Fitting a nanobody to riboflavin kinase

This site on riboflavin kinase from the Microgenomates group poses a mixed chemical problem: nonpolar side chains from a helix and neighbouring strands lie among aspartates and lysines. A binder has to cover the greasy surface without stranding polar groups away from water. All structures and binding outcomes here are computed predictions, and none comes from an assay.

Target sequence: MINRWFREKVVKGDGSGKKIGFPTLNLDKQKLEGKIKEGIYACLVRYKKKVYPGVLFYGPRLVKRESHNVLEIYVIDFDKNIYGRKIEYKVKNFIRKVKNFKGTKELREEIAKDVAKTLKLLTNTKV

Starting nanobody: DVQLVESGGGLVQPGGSLRLSCAASESISDLSLLAWYRQGPGEQRELVAVIARRGIKVYADSVKGRFTISRDNAKNMVYLLMSNLRPEDTAVYYCNRAFQEPWGQGTQVTVSS

Modelled complex:
Amino acid sequence: MINRWFREKVVKGDGSGKKIGFPTLNLDKQKLEGKIKEGIYACLVRYKKKVYPGVLFYGPRLVKRESHNVLEIYVIDFDKNIYGRKIEYKVKNFIRKVKNFKGTKELREEIAKDVAKTLKLLTNTKV
Amino acid sequence: DVQLVESGGGLVQPGGSLRLSCAASESISDLSLLAWYRQGPGEQRELVAVIARRGIKVYADSVKGRFTISRDNAKNMVYLLMSNLRPEDTAVYYCNRAFQEPWGQGTQVTVSS
């Protein structure tokens, strides 16, 4: 597993995460490609010397029938518009495989579970 | 470094309640994740509850519906309100932030009839 901070610029996405209550940062995947398998991960995000928990999506957007992987992070407790700014992120725990969902309700419910798992994993370290 | 000091433990009967407090040496308003952990006799330390800066709360399954975590940023305090206590809740309880060491001394909670 990789154990380093990656630095990336936040780019414009299609805004679909915001519409379901989980706005995401869209990031260039190139530095991460080939280093982790597709999935949902707990991660850390660093911005202006503050560290936040995050839910990282790396994989194809199956709902959109896309075959190429994208990299998105939902940053927990983060409400700043930082389009065009740089962040750092560190991949932590694997949570689950990428899933296809029938509708937005099921997607929201699964993302909420991902957030809960992320918080448990990131706070339950080095006991 | 932020130091966190636990207090409020004690001896309580099954079904009773206690409120644990965690006092921080510096402002906690910028800290994202604050948590309570516990360690029972001969056990590993386990997560009890976590609260994020913007109020998301996550609980261990064993305490859901009985324990409530809260934070008061103005007072630099984190709380754990424990209700309907059981003998299995007997442990030393610790407050800490994510990714932070060392641990404090904790506060002992003993649930005994």
């Amino acid at each position: 597993m990789i154990n380093r901070w990656f630095r990336e610029k936040v780019v414009k996405g299609d805004g679909s995460g915001k519409k379901i209550g989980f706005p995401t940062l869209n990031l260039d995947k190139q530095k991460l490609e080939g280093k982790i398998k597709e999935g949902i991960y707990a991660c850390l995000v660093r911005y202006k010397k503050k560290v936040y928990p995050g839910v990282l999506f790396y994989g194809p957007r199956l709902v959109k029938r896309e075959s190429h992987n994208v990299l998105e992070i939902y940053v927990i407790d983060f409400d700043k518009n930082i389009y065009g700014r740089k962040i750092e992120y560190k991949v932590k725990n694997f949570i689950r495989k990428v899933k296809n969902f029938k509708g937005t309700k099921e997607l929201r419910e699964e993302i909420a579970k991902d957030v809960a798992k992320t918080l448990k994993l990131l706070t339950n370290t080095k006991v | 470094d932020v130091q966190l000091v636990e207090s409020g433990g004690g001896l309580v009967q099954p079904g009773g309640s206690l409120r644990l407090s965690c006092a921080a040496s510096e402002s906690i308003s910028d800290l994202s994740l604050l948590a309570w952990y516990r360690q029972g006799p001969g056990e590993q330390r386990e997560l009890v509850a976590v609260i994020a800066r913007r109020g998301i709360k996550v609980y261990a399954d064993s305490v859901k519906g009985r324990f409530t975590i809260s934070r008061d940023n103005a007072k630099n305090m984190v709380y754990l309100l424990m209700s309907n206590l059981r003998p299995e809740d007997t442990a030393v309880y610790y407050c800490n932030r994510a990714f932070q060491e060392p641990w404090g001394q904790g506060t002992q909670v003993t649930v005994s009839s």

Numbering is sequential along each chain, and residues belong to the binder unless marked as the target's. At the start, L33, V50 and V58 gather around target L119, while A98 and F99 reach target T123 and L122, respectively.

1. V50->E + V58->F is predicted to bind more weakly than the starting design. The candidate has no reliable pose, so its contacts are unknown. Both original valines touch target L119, where a carboxylate or a bulky ring may be hard to accommodate.

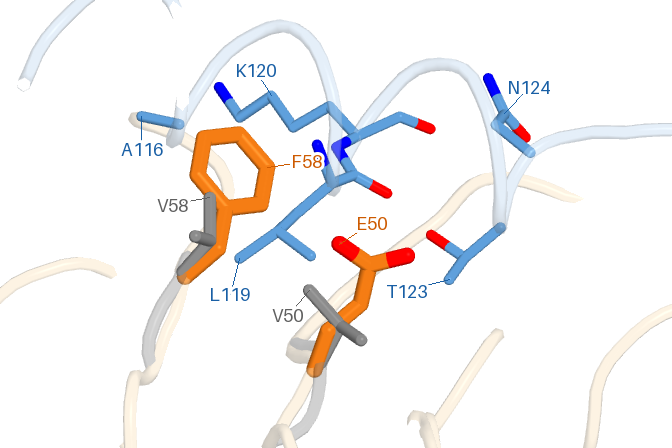
V50->E + V58->F overlaid on the earlier pose near target L119, K120 and T123, with old side chains gray, new ones orange and target residues blue. The close-ups each come from a single predicted structure, whose polar contacts are dashed; a bond that most other predictions lack is treated as absent in the text.

2. R53->K + R54->K scores level with the start, which remains the current lead. In a shifted pose, K53 keeps its backbone hydrogen bond to target D77, while K54 only grazes that residue. Retaining both positive charges may explain the tolerance.

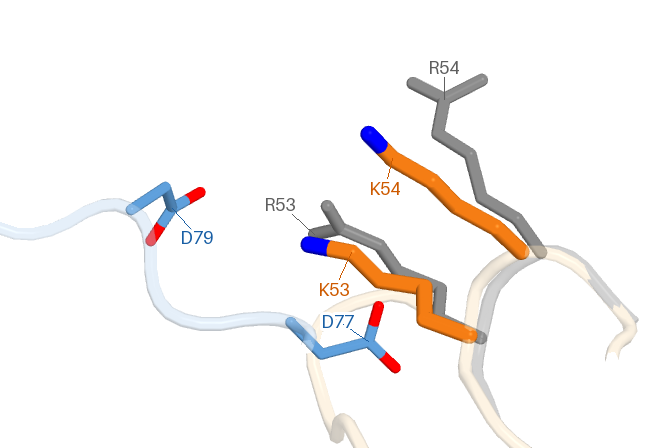
R53->K + R54->K beside target D77 and D79.

3. S32->G + F99->L + Q100->N is predicted to bind more tightly and becomes the current lead. The binder repositions, L99 adds target V51, Y52 and P53 to the contacts F99 had, and N100 gains a hydrogen bond to the target V51 backbone. Salt bridges link R53 to target D79 and D61 to target K120. No single mutation can be credited.

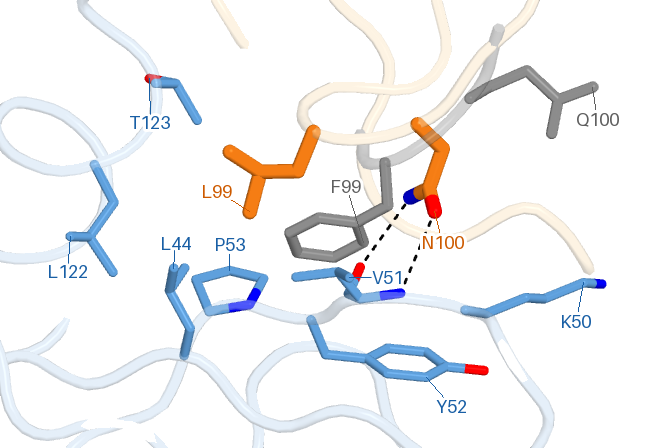
F99->L + Q100->N near target L44, V51, P53 and L122.

4. With A52->G + R54->Q, predicted affinity is lower. Q54 trades arginine's hydrogen bond to the target G21 backbone for contacts with target D77 and D79, and G52 loses a faint contact with target L119. Removing a positive charge near two aspartates may contribute.

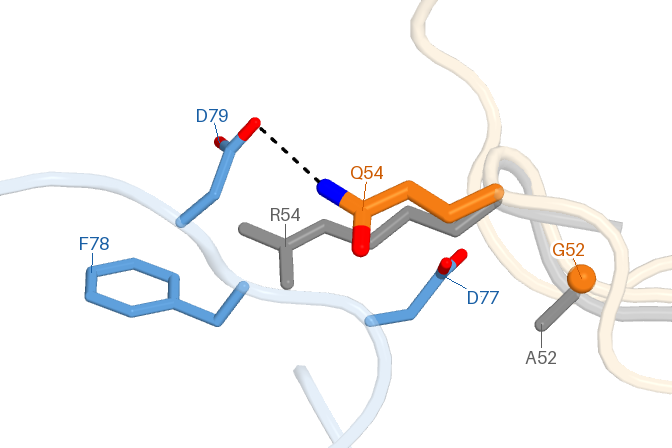
A52->G + R54->Q with target D77, F78 and D79.

5. G32->E + V50->I scores below the current lead. The pose moves and I50 settles against target L119, while E32, like glycine, only brushes target D77. Bringing two acids together could outweigh the added packing.

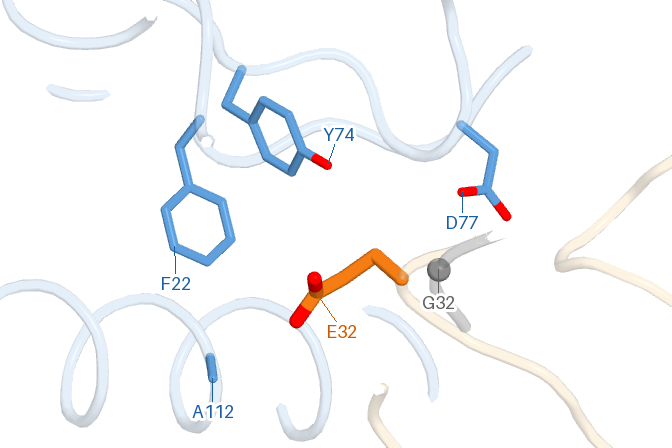
G32->E with target F22, Y74 and D77.

6. L33->P + A98->F is predicted to bind much more tightly, and both mutations carry forward. In a new pose, P33 adds target I76 and D77 to leucine's contacts, and G32 forms a backbone-to-backbone hydrogen bond with target D77. Where alanine reached only target T123, F98 also covers target P53, L119 and L122. Proline may brace CDR1 while the aromatic ring buries nonpolar surface, together outweighing lost polar bonds from Y37 and D61.

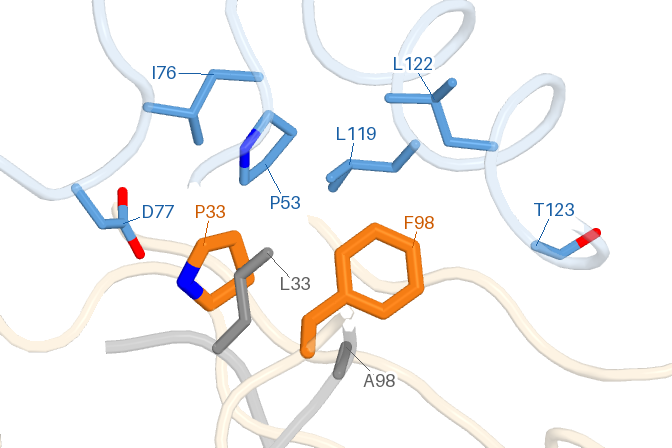
L33->P + A98->F among target P53, I76, D77, L119 and L122.

7. R97->W + L99->Y is predicted to destabilize the complex substantially. W97 lacks arginine's hydrogen bond to target Y52, and Y99 leaves target P53 while bonding to the backbone of target L122 and T125. The G32 bond and an R71 salt bridge, both to target D77, disappear, suggesting that the large rings disturb the wider fit.

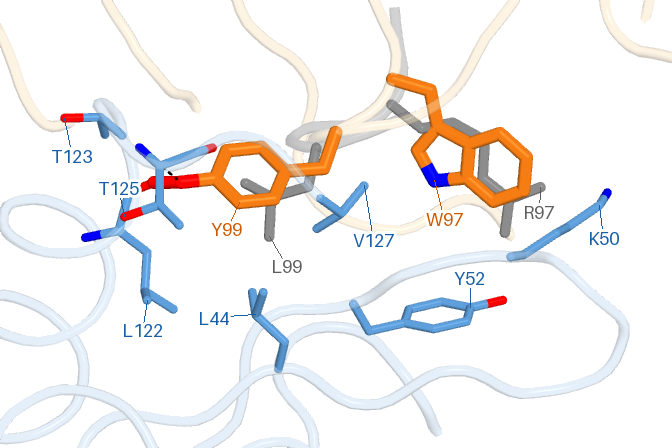
R97->W + L99->Y near target K50, Y52, L122 and T125.

8. G32->S + A52->F + N100->Q scores far below the current lead. S32 still bonds to target D77, but without the backbone pairing, and Q100 loses the bond to target V51. F52 presses against target I76 and L119 as P33 leaves them, so the ring plausibly displaces proline.

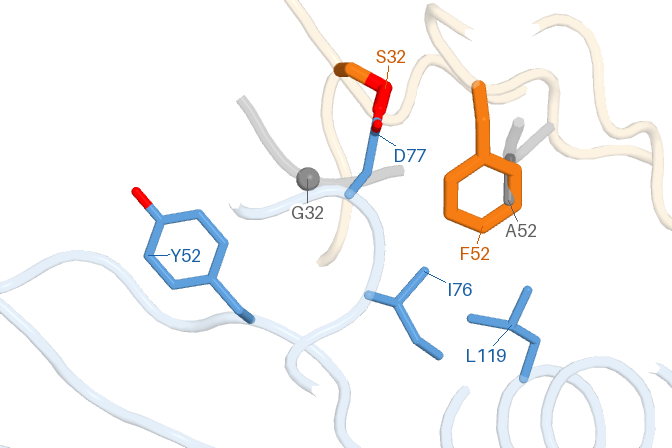
G32->S + A52->F beside target I76, D77 and L119.

9. The candidate G32->N + R97->Q is predicted to bind worse. N32 exchanges the backbone bond with target D77 for bonds to target K50 and V51. Q97 relieves a like-charge pairing with target K50 but drops the bond to target Y52. The new bonds apparently fail to cover these losses.

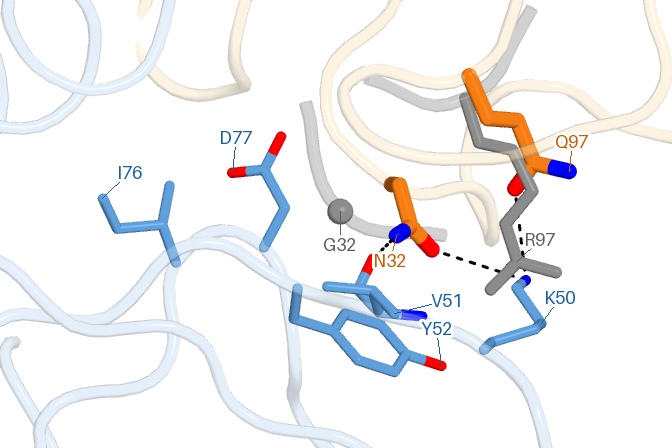
G32->N + R97->Q with target K50, V51, Y52 and D77.

10. For G32->S + P33->L, which restores two starting residues, predicted affinity is much lower. S32 hydrogen-bonds to target D77, but the pose shifts, position 33 loses target L119, and the R71 salt bridge breaks. The shape of the glycine-proline pair probably matters more than what serine's hydroxyl offers.

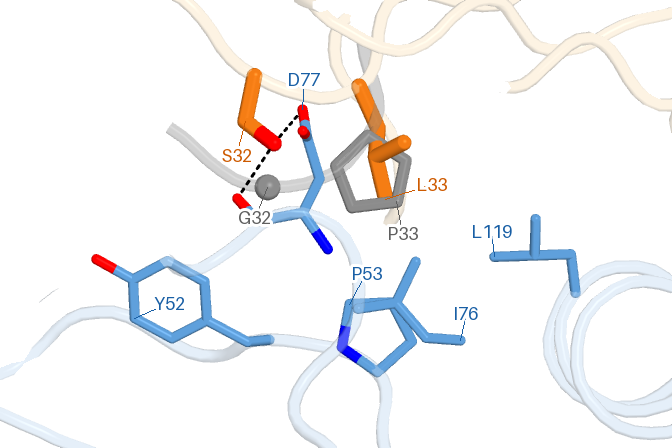
G32->S + P33->L near target P53, I76, D77 and L119.

11. I56->V + F98->M leaves predicted affinity about unchanged and is not adopted. V56 still touches target V115 and A116, while M98 keeps target L119 and L122 but gives up target P53 and T123. Another sizeable nonpolar side chain seems able to replace the ring.

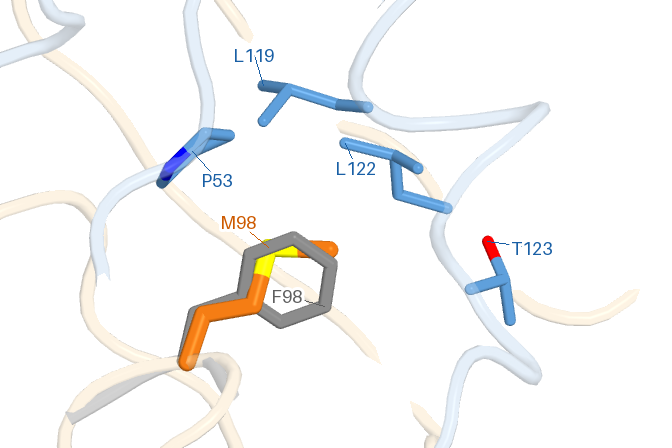
F98->M with target P53, L119, L122 and T123.

12. R97->Y + N100->F is predicted to bind more weakly. Y97 rests against target K50 without bonding to target Y52, and F100 makes no lasting contact where asparagine bonded to target V51. L99 also leaves target V51, suggesting a looser hold on this strand.

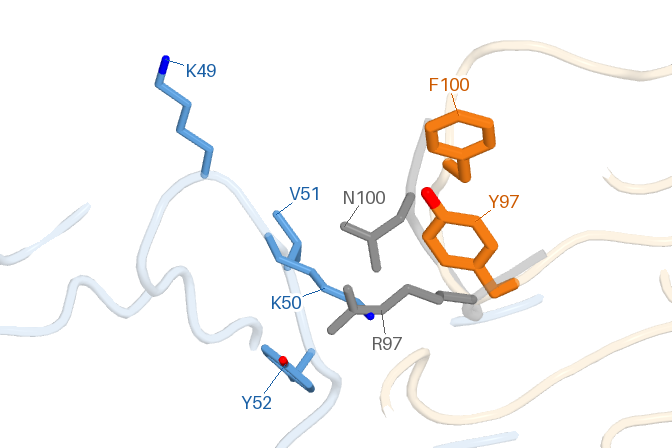
R97->Y + N100->F beside target K50, V51 and Y52.

13. L31->V + N100->V scores about even with the current lead, which stays. Position 31 remains marginal to the interface. The hydrogen bonds from position 100 to target V51 and from R97 to target Y52 both vanish, so neither appears essential.

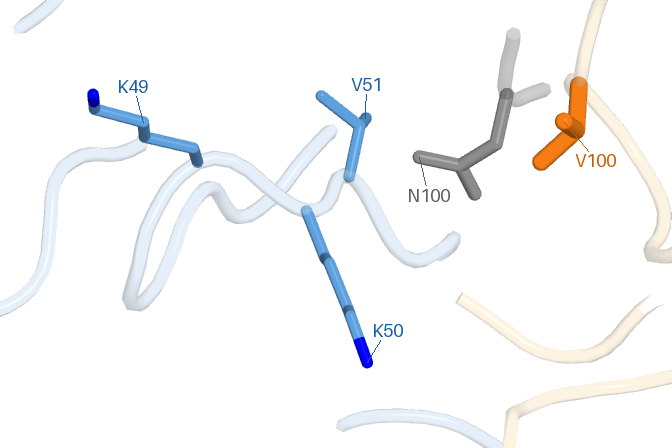
N100->V near target K49, K50 and V51.

14. R97->L + L99->N lowers predicted affinity. L97 loses steady contact with the target, and N99 keeps target V51 but loses target P53 and V127. An amide probably suits these nonpolar neighbours poorly, although the G32 backbone bond is also lost.

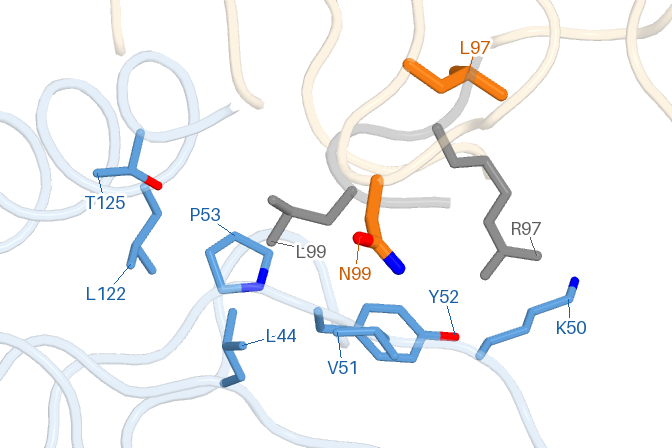
R97->L + L99->N with target K50, V51, Y52 and P53.

15. D30->E + P33->L + R54->Y is predicted to bind far worse. E30 clears the like charge of target D79 and L33 keeps proline's partners, yet the binder shifts and the G32 bond breaks. Y54 also abandons target G21 and F22. Losing proline's rigidity is one plausible cause.

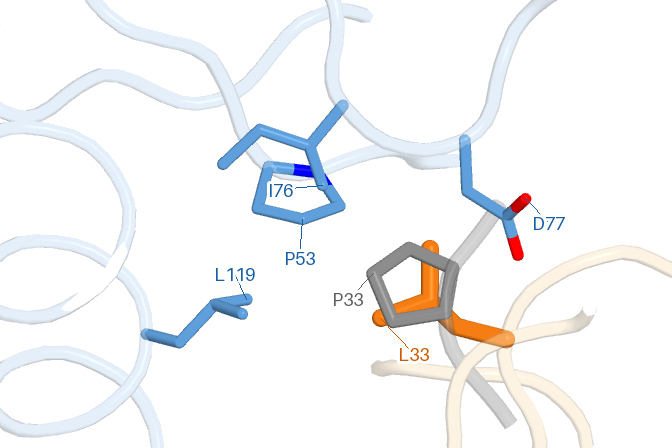
P33->L among target P53, I76, D77 and L119.

16. With P33->A + I56->L + F98->A, predicted affinity falls sharply. A33 has only a backbone bond to target D77, A98 touches only target P53, and L56 moves from the target helix to target F22 as the pose changes. The alanines likely leave too much nonpolar surface uncovered.

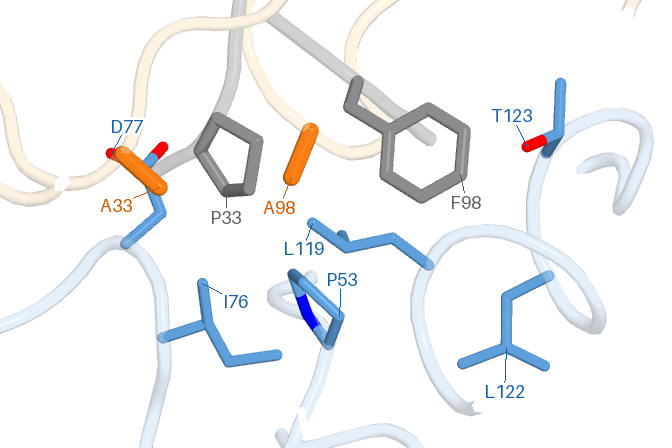
P33->A + F98->A near target P53, I76, L119 and L122.

17. K57->A + E101->G is predicted to stabilize the complex and becomes the current lead. Glutamate scarcely reached target K50, whereas G101 bonds to it through the backbone, and W103 now meets target V127. Glycine's flexibility may permit this approach. Position 57 has no stable target contact before or after, so contacts do not explain any part it plays.

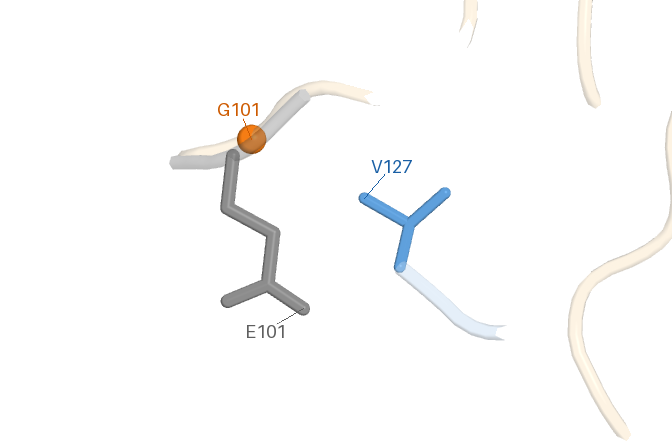
E101->G with target V127.

18. G32->D + A52->V + R97->Y scores far below the current lead. D32 swaps the backbone bond with target D77 for a salt bridge to target K50, which Y97 hardly reaches. V52 takes over target I76 and L119 from P33, echoing candidate 8 and again suggesting crowding.

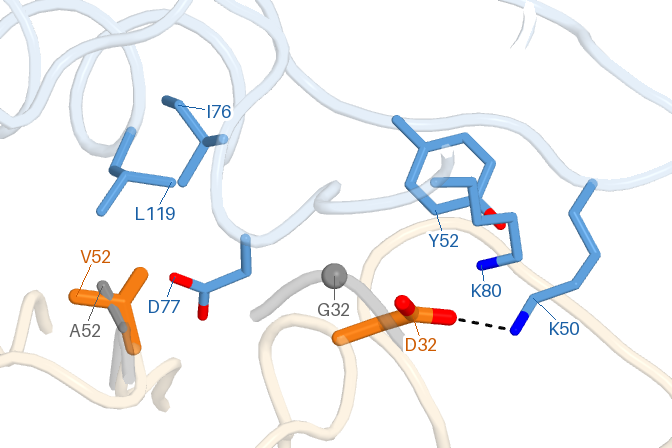
G32->D + A52->V beside target K50, I76, D77 and L119.

Candidate 17 is the best overall and is predicted to bind far more tightly than the start, with a confidently modelled interface. It carries S32->G + L33->P + K57->A + A98->F + F99->L + Q100->N + E101->G.

Final sequence: DVQLVESGGGLVQPGGSLRLSCAASESISDLGPLAWYRQGPGEQRELVAVIARRGIAVYADSVKGRFTISRDNAKNMVYLLMSNLRPEDTAVYYCNRFLNGPWGQGTQVTVSS

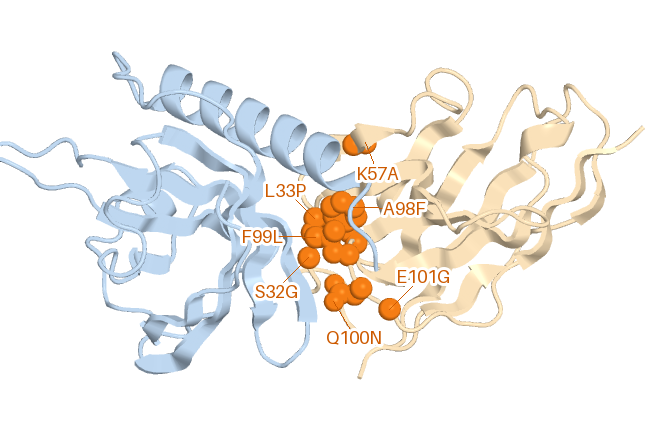
The final complex, with the target pale blue, the binder pale orange and side chains that differ from the start as orange spheres.

The predictions favor a nonpolar core edged by backbone hydrogen bonds, although mutations always come in groups here, so individual roles are inferred. In CDR1 they favor G32 pairing with the target D77 backbone and P33 against target P53, I76 and L119. In CDR3 they favor a large nonpolar residue at 98, phenylalanine or methionine, over target L119 and L122, with leucine at 99 along the target strand and glycine at 101 beside target K50.

Around this core, the favored designs keep isoleucine or valine at 56 and valine at 58 on the target helix, R54 near target G21, and R71 paired with target D77. Position 100 tolerates valine as well as asparagine. Every candidate replacing R97 scores lower, despite that arginine's closeness to target K50. The predictions argue against a side chain at 32, replacing P33, added bulk at 52 and alanine at 98, and more broadly against gaining local contacts at the cost of unseating CDR1.